Biochemist: The target is a NIPSNAP domain-containing protein from Candidatus Thorarchaeota, possibly just one domain of it: MAIYMLYRTKSKDEKSGELNELREEFEGIYKKYKVNIIGFWETADDPSEVYYISKYEDEADYKSTTDQLRSDERYAELTKKLEEVRLDFQAVKLTPLWIPE

The starting nanobody, numbered sequentially along the chain, is: QVQLQESGGGLVQAGGSLRLSCAASGTVSRISKMGWYRQAPGKEREFVATIKNLGTTEYADSVKGRFTISRDNAKNTVYLQMNSLKPEDTAVYYCAVQLFGSRRPGYWGQGTQVTVSS

Predicted complex (target, then binder):
């Protein structure tokens, strides 16, 4: 069964440039590991708040992918920088009810 | 829209120092990097230095070790400290801003003259 992860990150308003730069760096890591990113969005009129969704084929794919990411030194470095910038963070595991074609 | 205000150019003897400043205003949340380019008469505009929001810097080989770029993110201001200046550093220096998603700078200052006499 497919797994979708929804992530929300909020930074201080004055740190939105740093947050956006980190987002670009994480996109590179996700491309490196072929993580299926559905998209990145910012809240309309609020560049300090971003959302993204990743998709996994099943729980095993989710675990394998996150284990690979946690083993990456650059990913760990970026995560540490993100923690210095963010005020709030939420992660929600979702299973689909309906996905349009 | 981003507006840029430059200062700090002038005339200096070889071996001397100058510090350029550039303040950005407007839609500054979209700035990916700020930096400096220069253009000598009859030459193409060339890259000098850039700095990203998290502090990563890049320099042209011709200025490494002599120039230092820095940024005050709270003021959206970039500085170029130019030491050990040479006559070949003589040029109009332009502040430049590149936005996220762009492959090149989208906003430019009016330029400030730096003249290094021998």
């Amino acid at each position: 069964m497919a797994i979708y992860m929804l992530y929300r990150t909020k930074s201080k308003d004055e740190k939105s440039g740093e947050l956006n730069e980190l987002r670009e760096e994480f996109e590179g890591i996700y491309k490196k590991y072929k993580v299926n990113i559905i998209g990145f969005w910012e809240t309309a009129d609020d560049p300090s708040e971003v959302y993204y969704i990743s998709k996994y084929e099943d729980e095993a794919d989710y675990k394998s992918t996150t284990d690979q990411l946690r083993s990456d030194e650059r990913y760990a470095e970026l995560t540490k920088k993100l923690e210095e910038v963010r005020l709030d963070f939420q992660a929600v595991k979702l299973t689909p009810l309906w996905i349009p074609e | 829209q981003v507006q840029l205000q430059e200062s700090g150019g002038g005339l200096v003897q070889a071996g001397g120092s100058l510090r350029l400043s550039c303040a950005a205003s407007g839609t500054v949340s979209r700035i990916s990097k700020m930096g400096w380019y220069r253009q000598a008469p009859g030459k193409e505009r060339e890259f000098v230095a850039t700095i990203k929001n998290l502090g990563t810097t890049e320099y042209a080989d011709s200025v490494k070790g002599r120039f230092t770029i820095s940024r005050d993110n709270a003021k959206n201001t970039v500085y170029l400290q130019m030491n050990s200046l040479k006559p070949e550093d003589t040029a109009v220096y332009y502040c430049a801003v590149q936005l996220f998603g762009s492959r090149r700078p989208g906003y430019w200052g009016q330029g400030t003259q730096v003249t290094v006499s021998s």

Structural biologist: All the structures and binding effects here come from computation rather than measurement.

Biochemist: What happens with tyrosine in place of Asn53 and lysine in place of Leu54, in the binder's CDR2?

Structural biologist: Asn53 lies against target Gly17 and Glu18 and hydrogen-bonds to Gly17 and Glu21. Leu54 rests on target Glu18, Glu21 and Leu22, with a backbone hydrogen bond to Glu21. The pair is predicted to be very harmful. No reliable pose emerges, perhaps because both edits disturb a close fit to the target helix. The starting design stays the incumbent, our best so far.

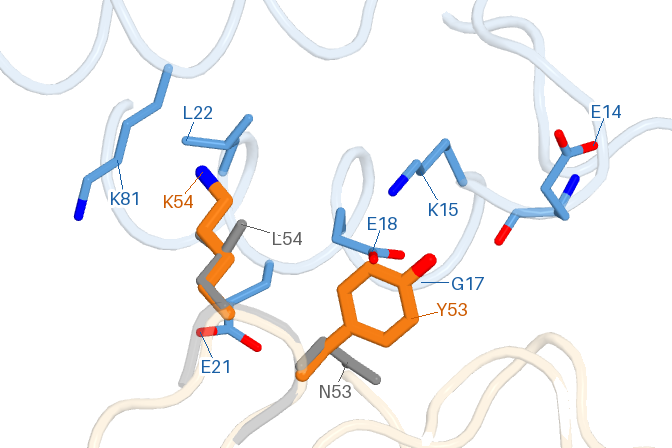
Tyrosine in place of Asn53 and lysine in place of Leu54, overlaid on the earlier pose near target Glu18 and Glu21, with old side chains gray, new ones orange and target residues blue. Only one of the repeated predictions is pictured each time, with dashes for its possible hydrogen bonds; the text counts only contacts that most of the models share.

Biochemist: And arginine in place of Ser32, in CDR1, with aspartate in place of Asn53?

Structural biologist: Ser32 only grazes target Glu21, while Asn53 hydrogen-bonds to it. This is predicted to be strongly harmful, and the docking becomes uncertain. Aspartate may be repelled by target Glu18 and Glu21.

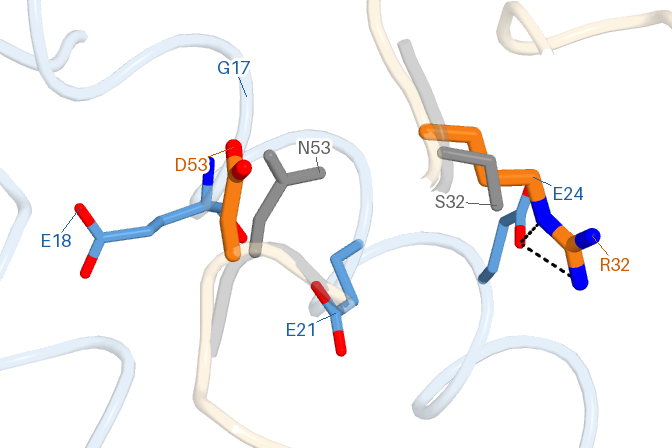
Arginine in place of Ser32 and aspartate in place of Asn53, with target Glu18, Glu21 and Glu24.

Biochemist: What about isoleucine in place of Lys52 and histidine in place of Phe100?

Structural biologist: Lys52, in CDR2, touches target Glu21 and forms a salt bridge with Glu25. Phe100, in CDR3, covers target Asn20, Glu21 and Glu24. The variant is predicted to be very harmful, with no trustworthy pose. Losing the charge or the phenyl ring could be responsible.

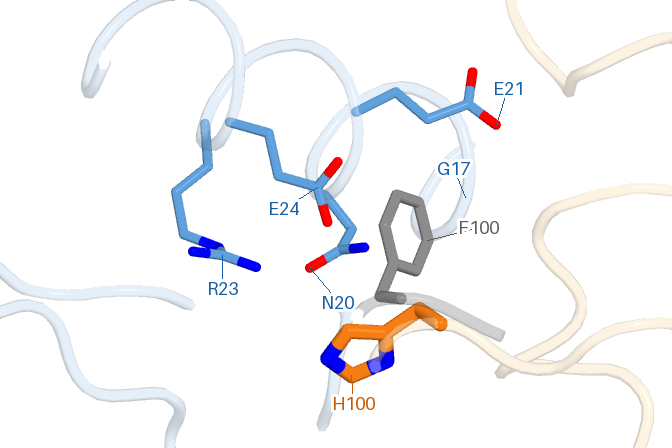
Histidine in place of Phe100, with target Asn20, Glu21 and Glu24.

Biochemist: Suppose we have arginine in place of Lys52 and aspartate in place of Asn53?

Structural biologist: The old residues supply the salt bridge to target Glu25 and hydrogen bonds to Gly17 and Glu21. Changing them is predicted to be severely harmful, leaving the binder without a clear placement. Arginine preserves the charge, so I suspect aspartate again, though it isn't tested alone.

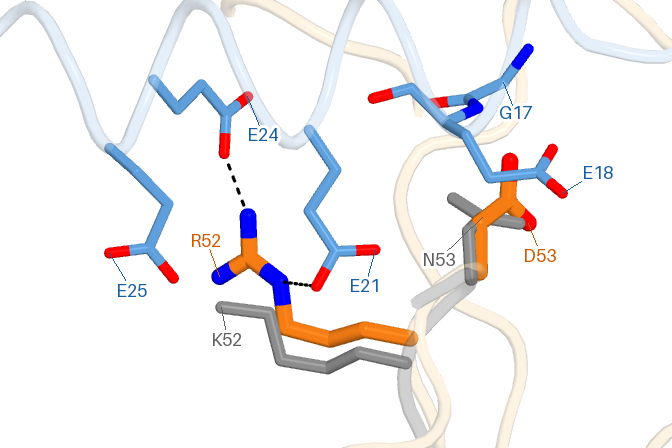
Arginine in place of Lys52 and aspartate in place of Asn53, with target Glu18, Glu21 and Glu25.

Biochemist: How about glutamate in place of Ser29 and tryptophan in place of Leu54?

Structural biologist: Ser29, in CDR1, touches Pro47 in a target loop, and Leu54 sits against target Glu18, Glu21 and Leu22. Together the edits are predicted to be very harmful. The pose is unresolved, but glutamate brings negative charge toward an acidic surface, and tryptophan may be too bulky.

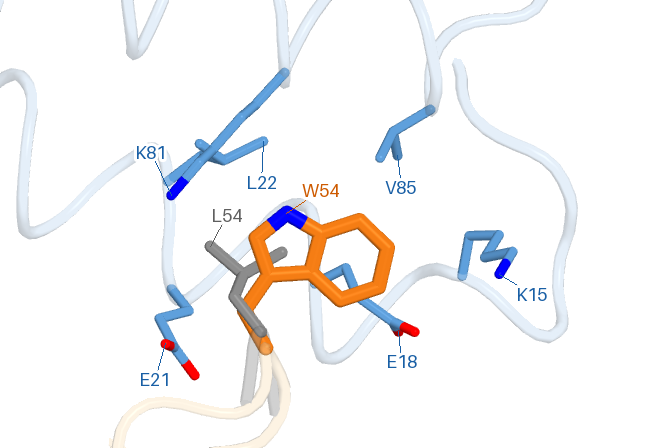
Tryptophan in place of Leu54, overlaid on the earlier pose near target Glu18, Leu22 and Lys81.

Biochemist: And serine in place of Arg30 with glutamine in place of Leu54?

Structural biologist: Arg30, in CDR1, forms a salt bridge with Glu42 on a target strand, while Leu54 meets target Leu22. This too is predicted to be strongly harmful, without a dependable complex. Serine cannot make that bridge, and glutamine is probably a poorer partner for a leucine.

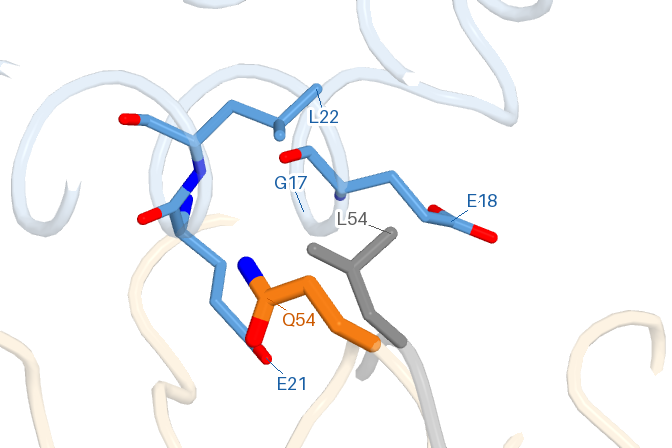
Glutamine in place of Leu54, overlaid on the earlier pose near target Glu18, Glu21 and Leu22.

Biochemist: What do leucine in place of Lys52 and glycine in place of Phe100 do?

Structural biologist: Both old side chains flank target Glu21, with Lys52 reaching Glu25 and Phe100 reaching Asn20 and Glu24. Their replacement is predicted to be highly harmful. No convincing pose forms, plausibly because a charge pair and a broad packing surface disappear together.

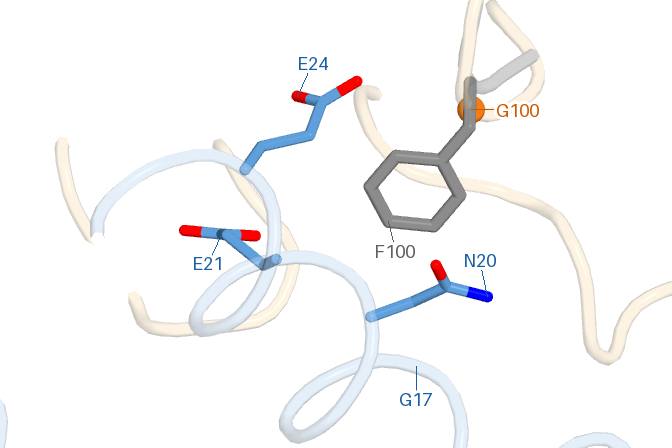
Glycine in place of Phe100, overlaid on the earlier pose near target Asn20, Glu21 and Glu24.

Biochemist: Next, lysine in place of Ser32 and asparagine in place of Phe100?

Structural biologist: Ser32 hardly reaches target Glu21, whereas Phe100 lies across it and its neighbors. The combination is predicted to be very harmful, with no settled placement. Lysine's charge should suit this surface, so losing the ring seems the likelier cause.

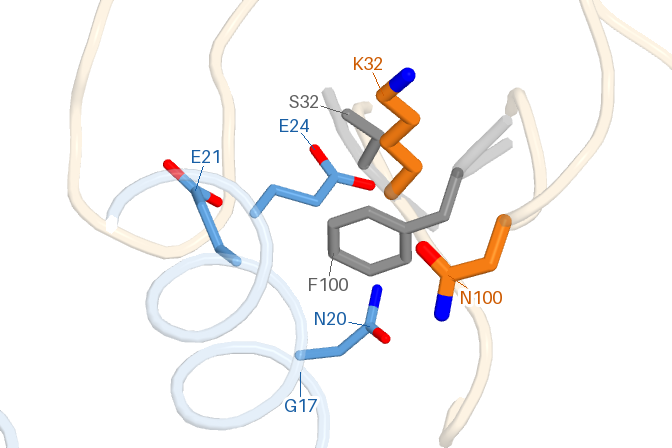
Lysine in place of Ser32 and asparagine in place of Phe100, with target Asn20, Glu21 and Glu24.

Biochemist: What of tyrosine in place of Lys52 and valine in place of Leu54?

Structural biologist: Lys52 pairs with target Glu25, and Leu54 extends to target Leu22. These edits are predicted to be severely harmful, and the pose is again unreliable. Tyrosine lacks the charge, and the shorter valine may not reach far enough.

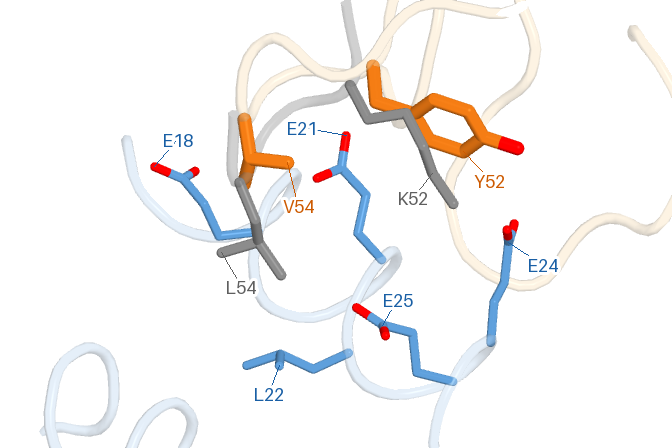
Tyrosine in place of Lys52 and valine in place of Leu54, with target Glu21, Leu22 and Glu25.

Biochemist: And histidine in place of Asn53 with tyrosine in place of Leu54?

Structural biologist: The old pair spans target Gly17, Glu18, Glu21 and Leu22. This variant is predicted to be helpful and becomes the incumbent. His53 keeps the packing and the backbone hydrogen bond to Glu21, but loses asparagine's other hydrogen bonds. Tyr54 retains leucine's contacts and adds Lys81, in another helical stretch of the target. In the binder's CDR1, Ser29 leaves target Pro47 for a backbone hydrogen bond to Ser16, and Arg30 now touches Pro47. Tyrosine's longer reach may explain the gain, but neither edit is isolated.

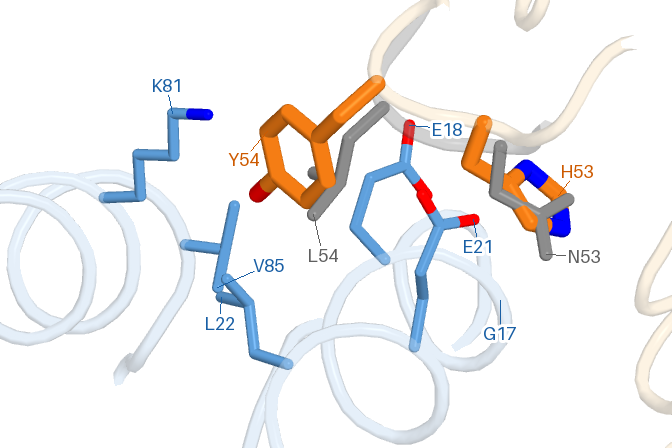
Histidine in place of Asn53 and tyrosine in place of Leu54, with target Gly17, Glu18, Glu21, Leu22 and Lys81.

Biochemist: From there, what about arginine in place of Tyr54 and threonine in place of Phe100?

Structural biologist: Tyr54 covers target Glu18, Glu21, Leu22 and Lys81, and Phe100 now touches target Gly17 as well as Asn20, Glu21 and Glu24. The change is predicted to be very harmful, with no credible pose. Both rings are gone, and arginine might be repelled by Lys81.

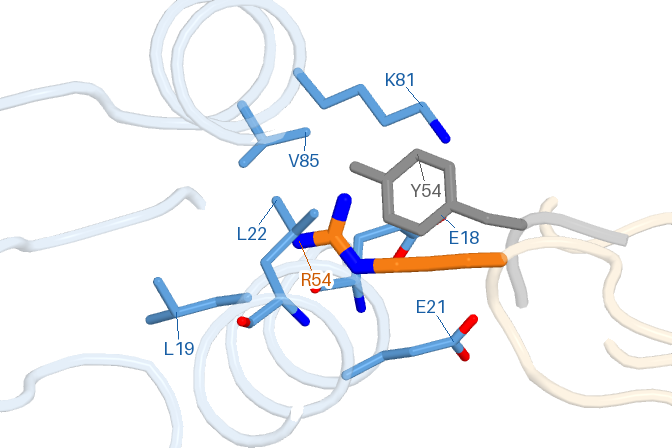
Arginine in place of Tyr54, overlaid on the earlier pose near target Glu18, Leu22 and Lys81.

Biochemist: And asparagine in place of His53 with glutamine in place of Phe100?

Structural biologist: His53 lies on target Gly17 and Glu18, and Phe100 on the helix from Gly17 to Glu24. The variant is predicted to be strongly harmful, and its docking is uncertain. Asparagine works at 53 in the starting model, which casts more suspicion on glutamine.

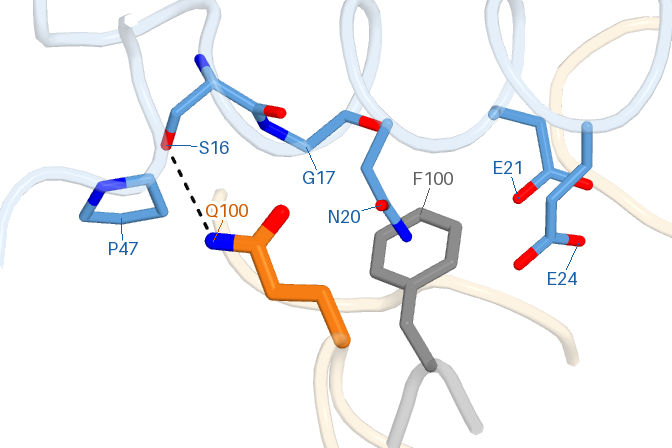
Glutamine in place of Phe100, with target Gly17, Asn20, Glu21 and Glu24.

Biochemist: How do glycine in place of Ser29 and lysine in place of Ser32 fare?

Structural biologist: Ser29 makes its backbone hydrogen bond to target Ser16, and Ser32 just brushes target Glu21. The pair is predicted to be helpful, so both edits enter the incumbent. Gly29 keeps the hydrogen bond, which needs no side chain. Lys32 packs against target Glu24 and forms a salt bridge with it, a plausible source of the gain, though glycine may contribute. The earlier setback with this lysine now looks more like the cost of losing Phe100.

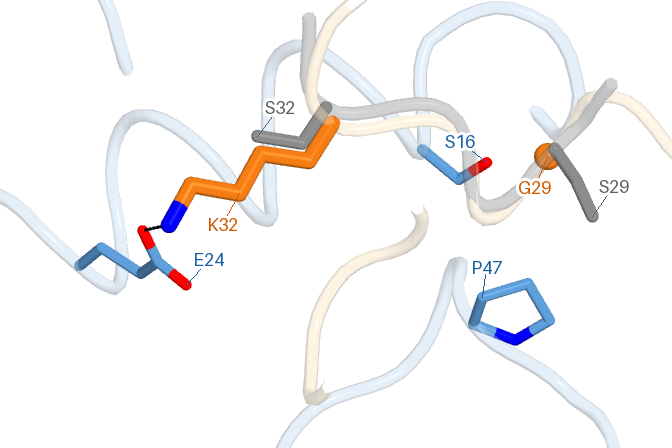
Glycine in place of Ser29 and lysine in place of Ser32, with target Ser16, Glu24 and Pro47.

Biochemist: What about histidine in place of Tyr54 and isoleucine in place of Phe100?

Structural biologist: Tyr54 reaches target Leu22 and Lys81, while Phe100 spreads over Gly17, Asn20, Glu21 and Glu24. This is predicted to be highly harmful, leaving no reliable pose. A smaller ring and a branched side chain may not cover the same surfaces.

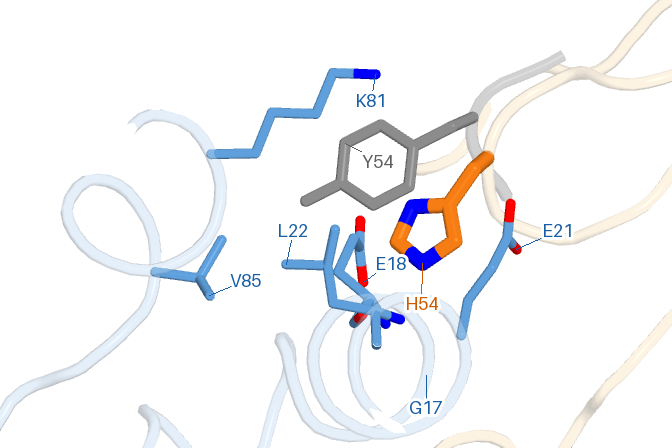
Histidine in place of Tyr54, overlaid on the earlier pose near target Glu21, Leu22 and Lys81.

Biochemist: And methionine in place of Ile31 with proline in place of Arg103?

Structural biologist: Ile31, in CDR1, skims target Gly17, and Arg103, in CDR3, has no persistent target contact. The edits are predicted to be helpful, and both are carried forward. Neither new residue holds a steady contact, although binder Val28 now packs against target Glu14. The loops may be better shaped, but the contacts don't really explain the gain.

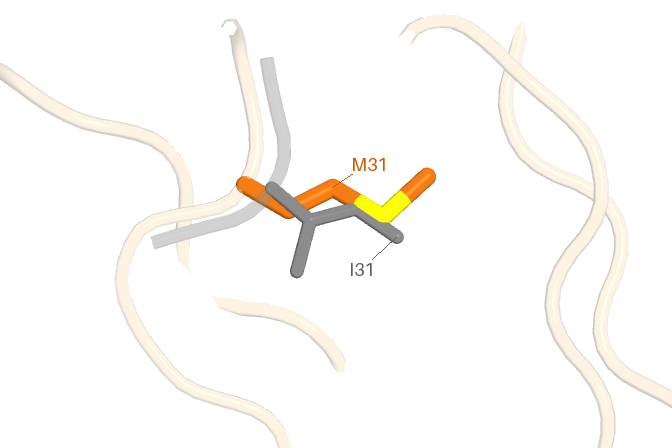
Methionine in place of Ile31, with no target residue close enough to be drawn.

Biochemist: What happens with leucine in place of Tyr54 and tryptophan in place of Phe100?

Structural biologist: Tyr54 touches target Glu18, Glu21, Leu22 and Lys81, and Phe100 touches target Asn20, Glu21 and Glu24. The exchange is predicted to be very harmful. Leu54 loses Lys81 but keeps the rest, and Trp100 meets the same residues as phenylalanine. Binder Lys32 stops packing on target Glu24, while binder Lys52 gains a salt bridge to it. Leucine's shorter reach or crowding by tryptophan could be the cause.

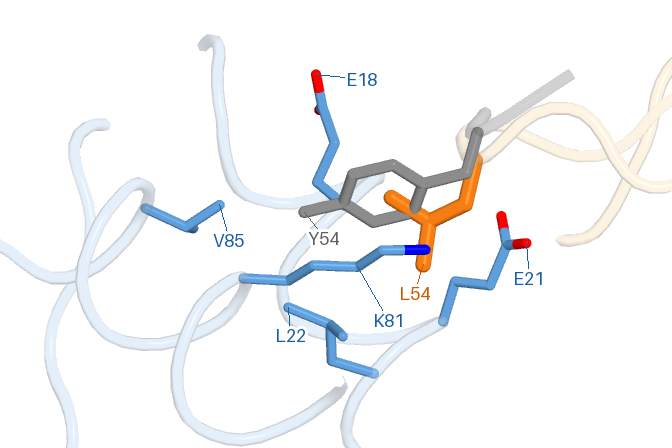
Leucine in place of Tyr54, with target Glu18, Glu21, Leu22 and Lys81.

Biochemist: Then lysine in place of His53 and asparagine in place of Tyr54?

Structural biologist: The old rings cover target Gly17, Glu18, Glu21, Leu22 and Lys81, and both residues make backbone hydrogen bonds to Glu21. Replacing them is predicted to be severely harmful, with no clear pose. Positive charge near the glutamates apparently cannot make up for that packing.

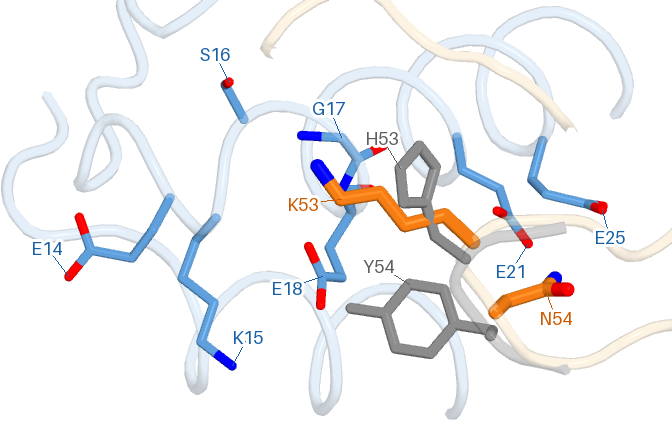
Lysine in place of His53 and asparagine in place of Tyr54, overlaid on the earlier pose near target Gly17, Glu18 and Glu21.

Biochemist: And glycine in place of Tyr54 with glutamine in place of Phe100?

Structural biologist: These rings lie on either side of target Glu21, toward Leu22 and Asn20 respectively. The variant is predicted to be strongly harmful. It has no dependable placement, probably because so much nonpolar surface is removed.

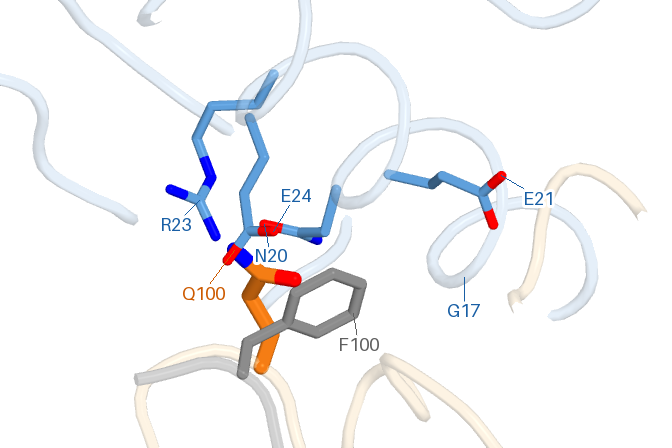
Glutamine in place of Phe100, overlaid on the earlier pose near target Asn20, Glu21 and Glu24.

Biochemist: How about asparagine in place of Gly29 and isoleucine in place of Phe100?

Structural biologist: Gly29 has the backbone hydrogen bond to target Ser16, and Phe100 covers target Asn20, Glu21 and Glu24. The pair is predicted to be very harmful. Asn29 trades that bond for contact with target Pro47, and Ile100 reaches only Asn20. Binder Val28 and Lys32 also lose their packing on target Glu14 and Glu24, suggesting that the grip loosens in both loops.

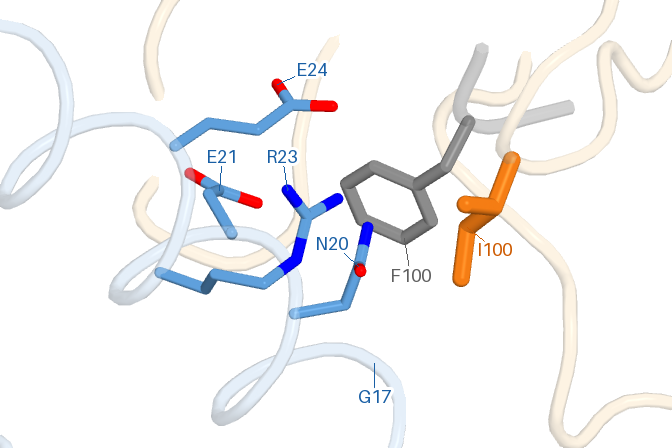
Isoleucine in place of Phe100, with target Asn20, Glu21 and Glu24.

Biochemist: Which design comes out best overall?

Structural biologist: The incumbent with Gly29, Met31, Lys32, His53, Tyr54 and Pro103. It is predicted to be far better than the start, and its modelled interface is well defined: QVQLQESGGGLVQAGGSLRLSCAASGTVGRMKKMGWYRQAPGKEREFVATIKHYGTTEYADSVKGRFTISRDNAKNTVYLQMNSLKPEDTAVYYCAVQLFGSPRPGYWGQGTQVTVSS

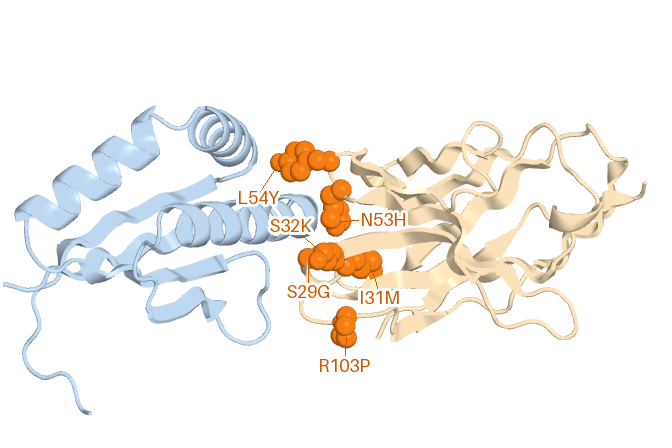
The whole final complex, with the target pale blue, the binder pale orange and side chains that differ from the start as orange spheres.

Biochemist: So what does this target want from a binder?

Structural biologist: The predictions favor close packing around the acidic helix bearing target Glu21. That means a compact, uncharged side chain at binder position 53, histidine in the best design, over target Gly17 and Glu18, and tyrosine at 54, reaching target Leu22 and Lys81. Both positions make backbone hydrogen bonds to Glu21. Phenylalanine is favored at 100, across target Asn20, Glu21 and Glu24. Every variant replacing it fares much worse, though each also carries a second edit.

Around that core, the predictions favor positive side chains with acidic partners: binder Arg30 with target Glu42, and binder Lys32 with target Glu24. Binder Lys52 is worth keeping against Glu21, although its bridge to Glu25 is absent from the final model. A small residue at 29 suits the backbone bond to target Ser16. Binder Thr27, Val28 and framework Asn73 add contacts with target Pro47, Glu14 and Glu18, respectively.

The predictions argue against adding negative charge at 29 or 53, removing the positive charge at 30 or 52, and trading the rings at 54 and 100 for small, polar or bulkier side chains.